Q: How does an antibody fit a site where a glutamate-rich strand lies beside a helix bearing both positive and negative charges? The target is bacterial PurS, a subunit of phosphoribosylformylglycinamidine synthase.

Its sequence is: MRVRVLVRPKRGILDPQGEAVRSALPALGFEGVRSVRVGRLIELELESEAEVEAMCRRLLANPTTEEYEWEVVG

The starting antibody Fv is: VH: QVQLVQSGAEVKKPGASVKVSCKASGYTFTDYRIHWVRQAPGQGLEWMGYINPNTGRTKYNEKFKGKATMTSDTSASTAYMELSSLRSDDTAVYYCARMDIWGSYGMDYWGQGTTVTVSS VL: DIVMTQSPSTLSASVGDRVTITCKASQSILTVLAWYQQKPGKAPKLLISDASTLQSGVPSRFSGSGSGTEFTLTISSLQPDDFATYFCQQKFIRHYTFGQGTKLEIK

Modelled complex:
Amino acid sequence: MRVRVLVRPKRGILDPQGEAVRSALPALGFEGVRSVRVGRLIELELESEAEVEAMCRRLLANPTTEEYEWEVVG
Amino acid sequence: QVQLVQSGAEVKKPGASVKVSCKASGYTFTDYRIHWVRQAPGQGLEWMGYINPNTGRTKYNEKFKGKATMTSDTSASTAYMELSSLRSDDTAVYYCARMDIWGSYGMDYWGQGTTVTVSS
Amino acid sequence: DIVMTQSPSTLSASVGDRVTITCKASQSILTVLAWYQQKPGKAPKLLISDASTLQSGVPSRFSGSGSGTEFTLTISSLQPDDFATYFCQQKFIRHYTFGQGTKLEIK
Repeated sequence: MRVRVLVRPKRGILDPQGEAVRSALPALGFEGVRSVRVGRLIELELESEAEVEAMCRRLLANPTTEEYEWEVVG
Repeated sequence: QVQLVQSGAEVKKPGASVKVSCKASGYTFTDYRIHWVRQAPGQGLEWMGYINPNTGRTKYNEKFKGKATMTSDTSASTAYMELSSLRSDDTAVYYCARMDIWGSYGMDYWGQGTTVTVSS
Repeated sequence: DIVMTQSPSTLSASVGDRVTITCKASQSILTVLAWYQQKPGKAPKLLISDASTLQSGVPSRFSGSGSGTEFTLTISSLQPDDFATYFCQQKFIRHYTFGQGTKLEIK
């Protein structure tokens, strides 16, 4: 099966990539952007979803600074 | 301020269909999955499935595949559940509830419930 | 699917009692469990998430504990407002399941 995992910084956590993108957008003519958060997509091919929650909590995300979302997509 | 308001009670004959609505307000609709939970008279809670309004993806309890269809309209901040081929054992209260897509905080706000009665 | 089994099914208690409700999972769910309270004719209310995290606005007499396969909900000093039905729910996999419920009644 195919599982899609999205990981991003929690609100209020320092996100240097998000801030770098947000601050650069006006210089390129894009106005009205209030915030940017940059995360990562992790795609898994595996036999069962049984361990995905554990994978997220132990490795795929930092539980202190990040939040995650996963779904079976195939 | 967060609110989920469901459509009113329905009385149906066997074989008919029903579409229950769940209008959300007071929060960013696409940040939360909308779950549907049924409760037959005098019984416990039974999870039916969810829709992720951000992606349109659904997940169904296998028991309700082919019975329930979950959709959403993000422009109206509204989720829908349609039940087809109604039988008397579909008589229940149907709840919508939101769950944070990104957190594990549980179903923190629920609609008031919609009673669906199927009688011949 | 992960089966959630609650005990007892019905519990009679008096105001002021310490009450404990148990929820068992058919496999480890780490701490990915929620507790809900439901009063007759009303929607369920979230009490506890992630096994032990008390939701905002829930009285401190409610507490949750456990990990793996066994979880408890405790009410330290039962109040009249606490007579209701309680459900646990696993969120470890995306096929969420509820326990069958525990009805807490006035003795």

A: Every structure and outcome here is a computed prediction, unconfirmed by measurement. H: and L: mark the binder's heavy and light chains, target residues have no prefix, and numbering runs sequentially along each chain.

Q: H:R57 rests against E71 and V73, near the like-charged R4, while H:S104 grazes E53, R57 and Y68. If we make H:R57->L and H:S104->G, do we lose affinity?

A: No, predicted affinity is kept. Leucine still covers E71 and V73, glycine makes no lasting contact, and L:R94 loses its salt bridge to E53. Relief of repulsion may offset that loss. The start remains the best design so far.

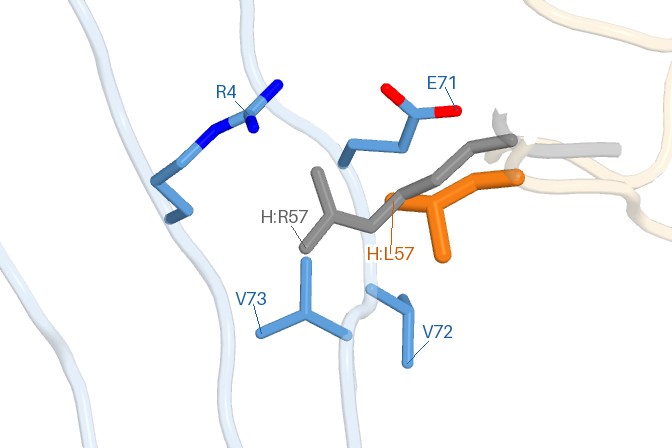
H:R57->L beside R4, E71 and V73, with the old side chain gray, the new one orange and target residues blue. In every panel, a dashed line is a polar contact in that particular model; only those that persist from model to model count as bonds in the text.

Q: H:R33 forms salt bridges with E69 and E71 and hydrogen-bonds to the W70 backbone; H:K59 pairs with E49. Tell me if H:R33->N with H:K59->R compromises binding.

A: Yes, predicted binding is severely compromised, and no reliable pose emerges. Removing a positive charge from beside the glutamates is the likelier cause, though the substitutions are not separated.

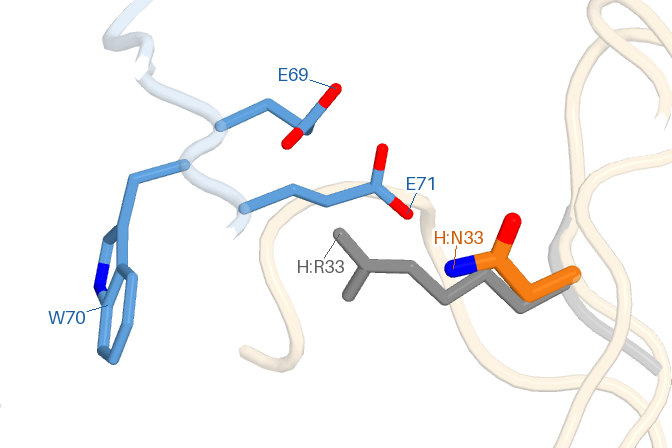
H:R33->N, overlaid on the earlier design's pose, with E69, W70 and E71.

Q: L:F92 lies against E53. Should the L:F92->H variant bind worse than the best design so far?

A: Yes, it is expected to bind worse. Its placement is uncertain, so contacts cannot say why; perhaps the smaller, polar ring covers the helix less well.

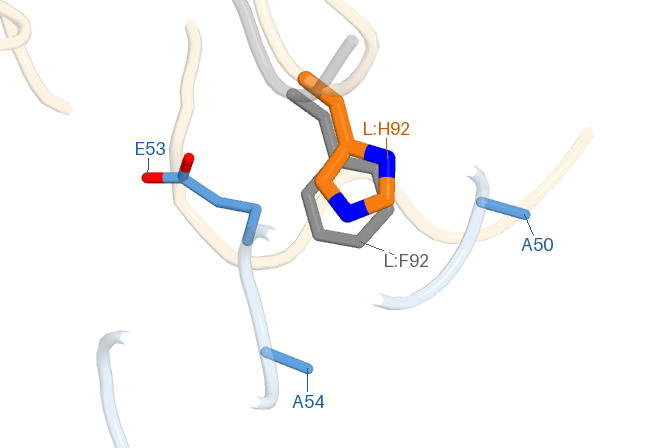
L:F92->H with A50, E53 and A54.

Q: L:L30, in CDR-L1, touches A54. What happens to binding in the L:L30->E variant?

A: It likely stays put. Glutamate makes salt bridges to R57 and R58, and E71 trades H:Y50 for H:T55 and H:R57. However, L:V32 and L:R94 let go of E53, which may cancel any gain. We keep the start.

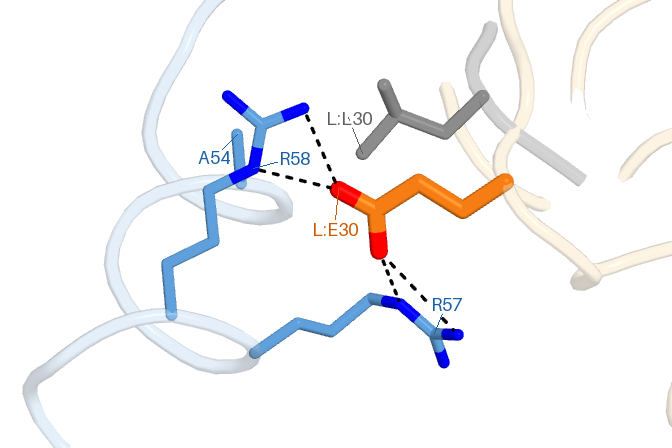
L:L30->E with A54, R57 and R58.

Q: H:D100, in CDR-H3, has no stable target contact. Will the target be bound less tightly after H:D100->Y together with L:L30->E, which again replaces the leucine on A54?

A: No, far more tightly in the prediction, and both substitutions carry forward. The contact changes of the previous trial recur, while tyrosine only brushes R8 and E67. Since L:L30->E alone is neutral, the gain needs H:D100->Y, by itself or in combination. Removing a negative charge near the acidic strand may be what helps.

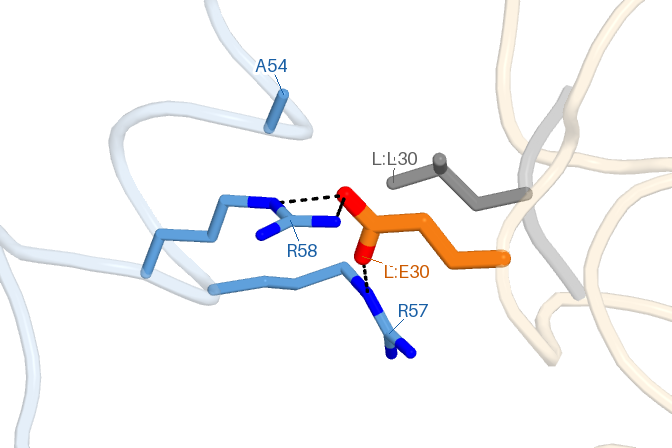
L:L30->E in the paired variant, with A54, R57 and R58.

Q: H:R57 now pairs with E71 and touches V73, while L:R94 lies against W70 and hydrogen-bonds to its backbone. If we make H:R57->L and L:R94->M, do we lose affinity?

A: Yes, predicted affinity falls. Leucine still touches E71 and methionine W70, but the salt bridge and backbone bond disappear, although H:Y50 regains its bond to E71. Since H:R57->L is tolerated in the first trial, suspicion falls on methionine, whose side chain cannot donate a hydrogen bond.

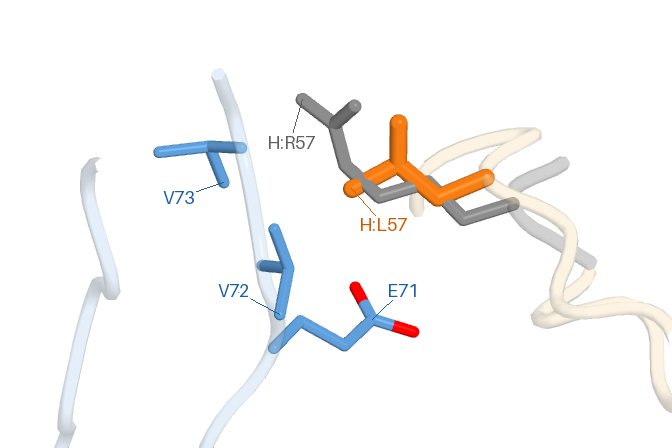
H:R57->L with E71, V72 and V73.

Q: H:S104 hydrogen-bonds to E53, and L:D50 forms a salt bridge with R57. Tell me if H:S104->W with L:D50->Y compromises binding.

A: Yes, modelled binding is much weaker. Tryptophan bonds to E53 and leans on it, and L:R94 reaches E49, but tyrosine scarcely meets R57. The lost charge pair, the added bulk or both could be responsible.

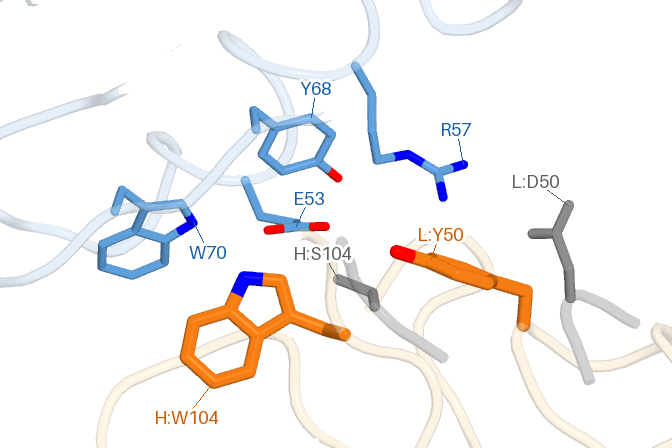
H:S104->W and L:D50->Y with E53, R57, Y68 and W70.

Q: H:Y100 skims R8 and E67, and H:I101 sits against E69. Should the variant with H:Y100->F and H:I101->V bind worse than the best design so far?

A: Yes, it is predicted to be worse. The same target residues are touched, so the contacts do not explain it. Either the missing hydroxyl or the shorter side chain might matter.

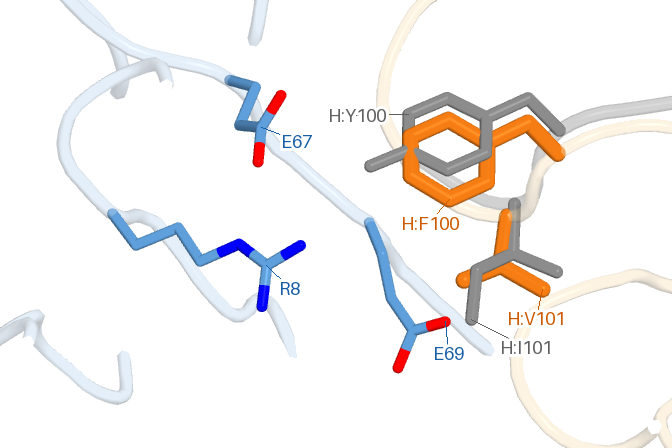
H:Y100->F and H:I101->V with R8, E67 and E69.

Q: What happens to binding with H:I101->R alone, replacing that isoleucine against E69?

A: It likely goes up, making this the best design so far. Arginine keeps the packing and adds a salt bridge to E69, which also gains a hydrogen bond from H:N52. Its long stem probably stands in for isoleucine while its charged tip meets the carboxylate.

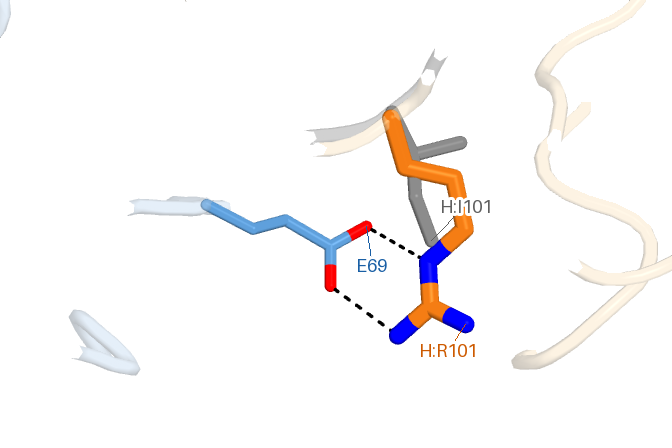
H:I101->R with E69.

Q: H:R101 now pairs with E69, and H:G103 bonds backbone to backbone with Y68. Will the target be bound less tightly after H:R101->Y and H:G103->N?

A: Yes, less tightly, as modelled. Tyrosine touches E69 without a salt bridge, and the bonds from H:N52 to E69 and H:S104 to E53 vanish. Asparagine keeps the backbone bond and adds bonding and packing at Y68, while H:W102 reaches V7. These additions apparently cannot repay the losses.

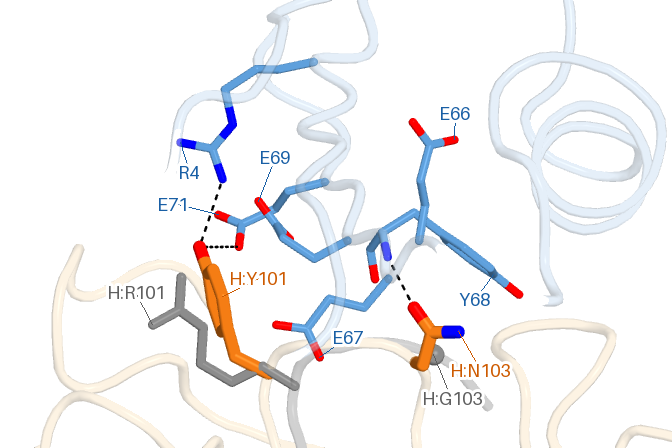
H:R101->Y and H:G103->N with E67, Y68, E69 and E71.

Q: L:E30 pairs with R57 and R58, and L:F92 covers E53 and A54. If we make L:E30->I and L:F92->L, do we lose affinity?

A: Yes, computed affinity falls. Isoleucine settles on A54 with no salt bridges, and leucine reaches only E53. Both trials replacing L:F92 fare worse, suggesting that its ring matters, though the lost charge may contribute here.

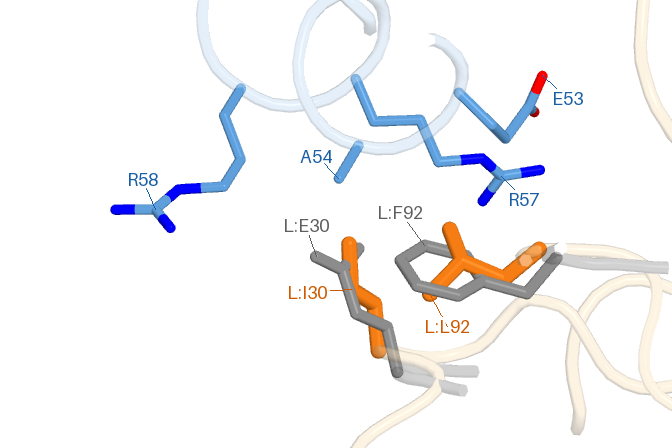
L:E30->I and L:F92->L with E53, A54, R57 and R58.

Q: Tell me if H:R101->H, replacing the arginine paired with E69, compromises binding.

A: Yes, predicted binding is compromised. Histidine touches and hydrogen-bonds to E69 but forms no salt bridge. H:N52 also loses its bond to E69, and H:R33 its bridge to E71. Shorter and mostly uncharged, histidine seems a poor stand-in for arginine here.

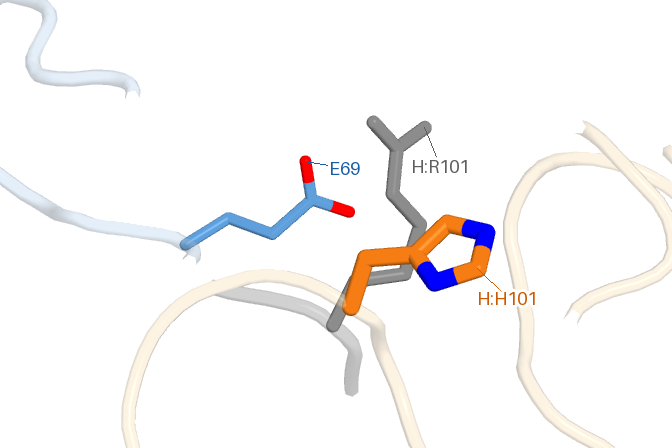
H:R101->H with E69.

Q: H:R33 holds E69, E71 and the W70 backbone, while H:R57 pairs with E71 and touches V73. Should the variant with H:R33->K and H:R57->L bind worse than the best design so far?

A: No, it is expected to bind about the same, so it is not carried forward. Lysine only grazes the glutamates, and leucine rests on E71. That residue gains bonding and packing from H:Y50 but loses the H:T55 bond and H:N52 packing. Given the earlier asparagine variant, a nearby positive charge may matter more than the exact bonds of H:R33.

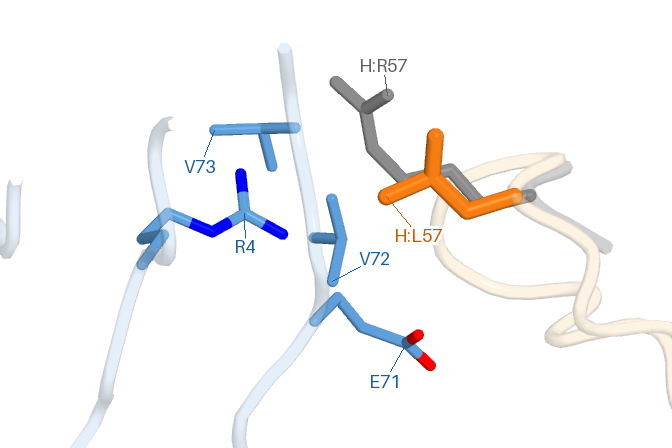
H:R57->L with R4, E71, V72 and V73.

Q: H:N52 hydrogen-bonds to E69 and E71 and lies against the latter. What happens to binding in the H:N52->P variant?

A: It likely goes down. Proline hardly reaches E71, and H:R33 loses its salt bridges, although L:I93 settles against A50. Proline lacks asparagine's hydrogen-bonding groups and may also reshape CDR-H2, disturbing the network around the glutamates.

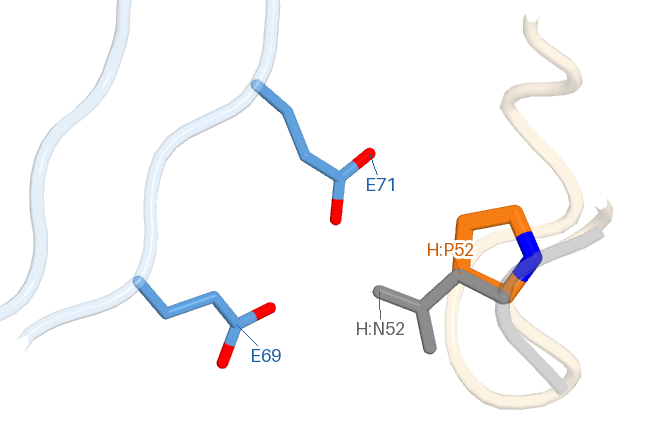
H:N52->P with E69 and E71.

Q: H:R57 still pairs with E71 and touches V73, and L:I93 just brushes A50. Will the target be bound less tightly after H:R57->I and L:I93->V?

A: No, it is predicted to be bound more tightly, and both substitutions are kept. Isoleucine rests on E71, and valine still only brushes A50. E71 loses H:N52 packing and the H:T55 bond, but gains bonding and packing from H:Y50 and a salt bridge from L:R94. That exchange may explain the improvement, though neither substitution can be credited alone.

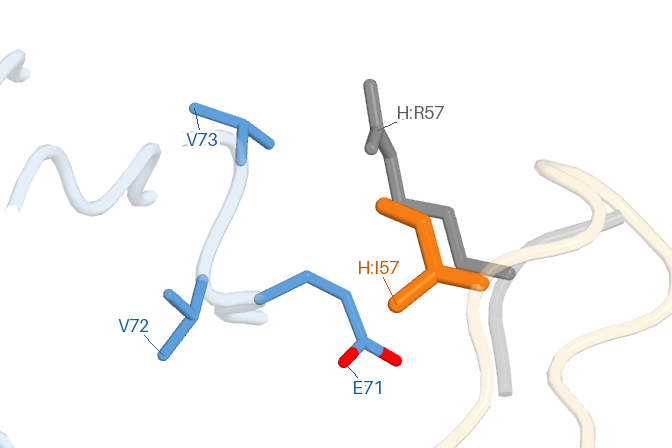
H:R57->I with E71, V72 and V73.

Q: Which design is best overall?

A: This last one, which is predicted to bind far better than the start, with a confidently modelled interface. It carries H:R57->I, H:D100->Y, H:I101->R, L:L30->E and L:I93->V.

Its sequence is: VH: QVQLVQSGAEVKKPGASVKVSCKASGYTFTDYRIHWVRQAPGQGLEWMGYINPNTGITKYNEKFKGKATMTSDTSASTAYMELSSLRSDDTAVYYCARMYRWGSYGMDYWGQGTTVTVSS VL: DIVMTQSPSTLSASVGDRVTITCKASQSIETVLAWYQQKPGKAPKLLISDASTLQSGVPSRFSGSGSGTEFTLTISSLQPDDFATYFCQQKFVRHYTFGQGTKLEIK

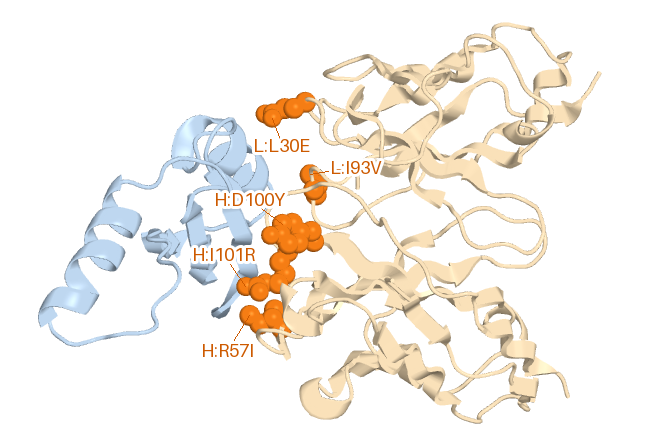
The whole final complex, with the target pale blue, the binder pale orange and side chains that differ from the start as orange spheres.

Q: What does this target want from a binder?

A: The predictions favor matching charge patch by patch. At the strand's E69 and E71, they favor the positive H:R101, H:R33 and L:R94, supported by hydrogen bonds from H:N52 and H:Y50. Nearby they prefer the neutral H:Y100 to aspartate, while H:I57 shows that not every neighbor of E71 needs a charge. H:W102 lies across the strands and H:K59 pairs with E49, though neither is tested alone.

At the helix, they favor the aromatic L:F92 over E53 and A54, with the acidic L:D50 facing R57. L:E30 joins it at R57 and R58, although that substitution gains nothing by itself.

They argue against stripping the charge from H:R101 or replacing H:N52 with proline. Less certainly, because those substitutions come in pairs, they also argue against neutral replacements for H:R33 and L:R94, and against bulky rings in place of L:D50 and H:S104.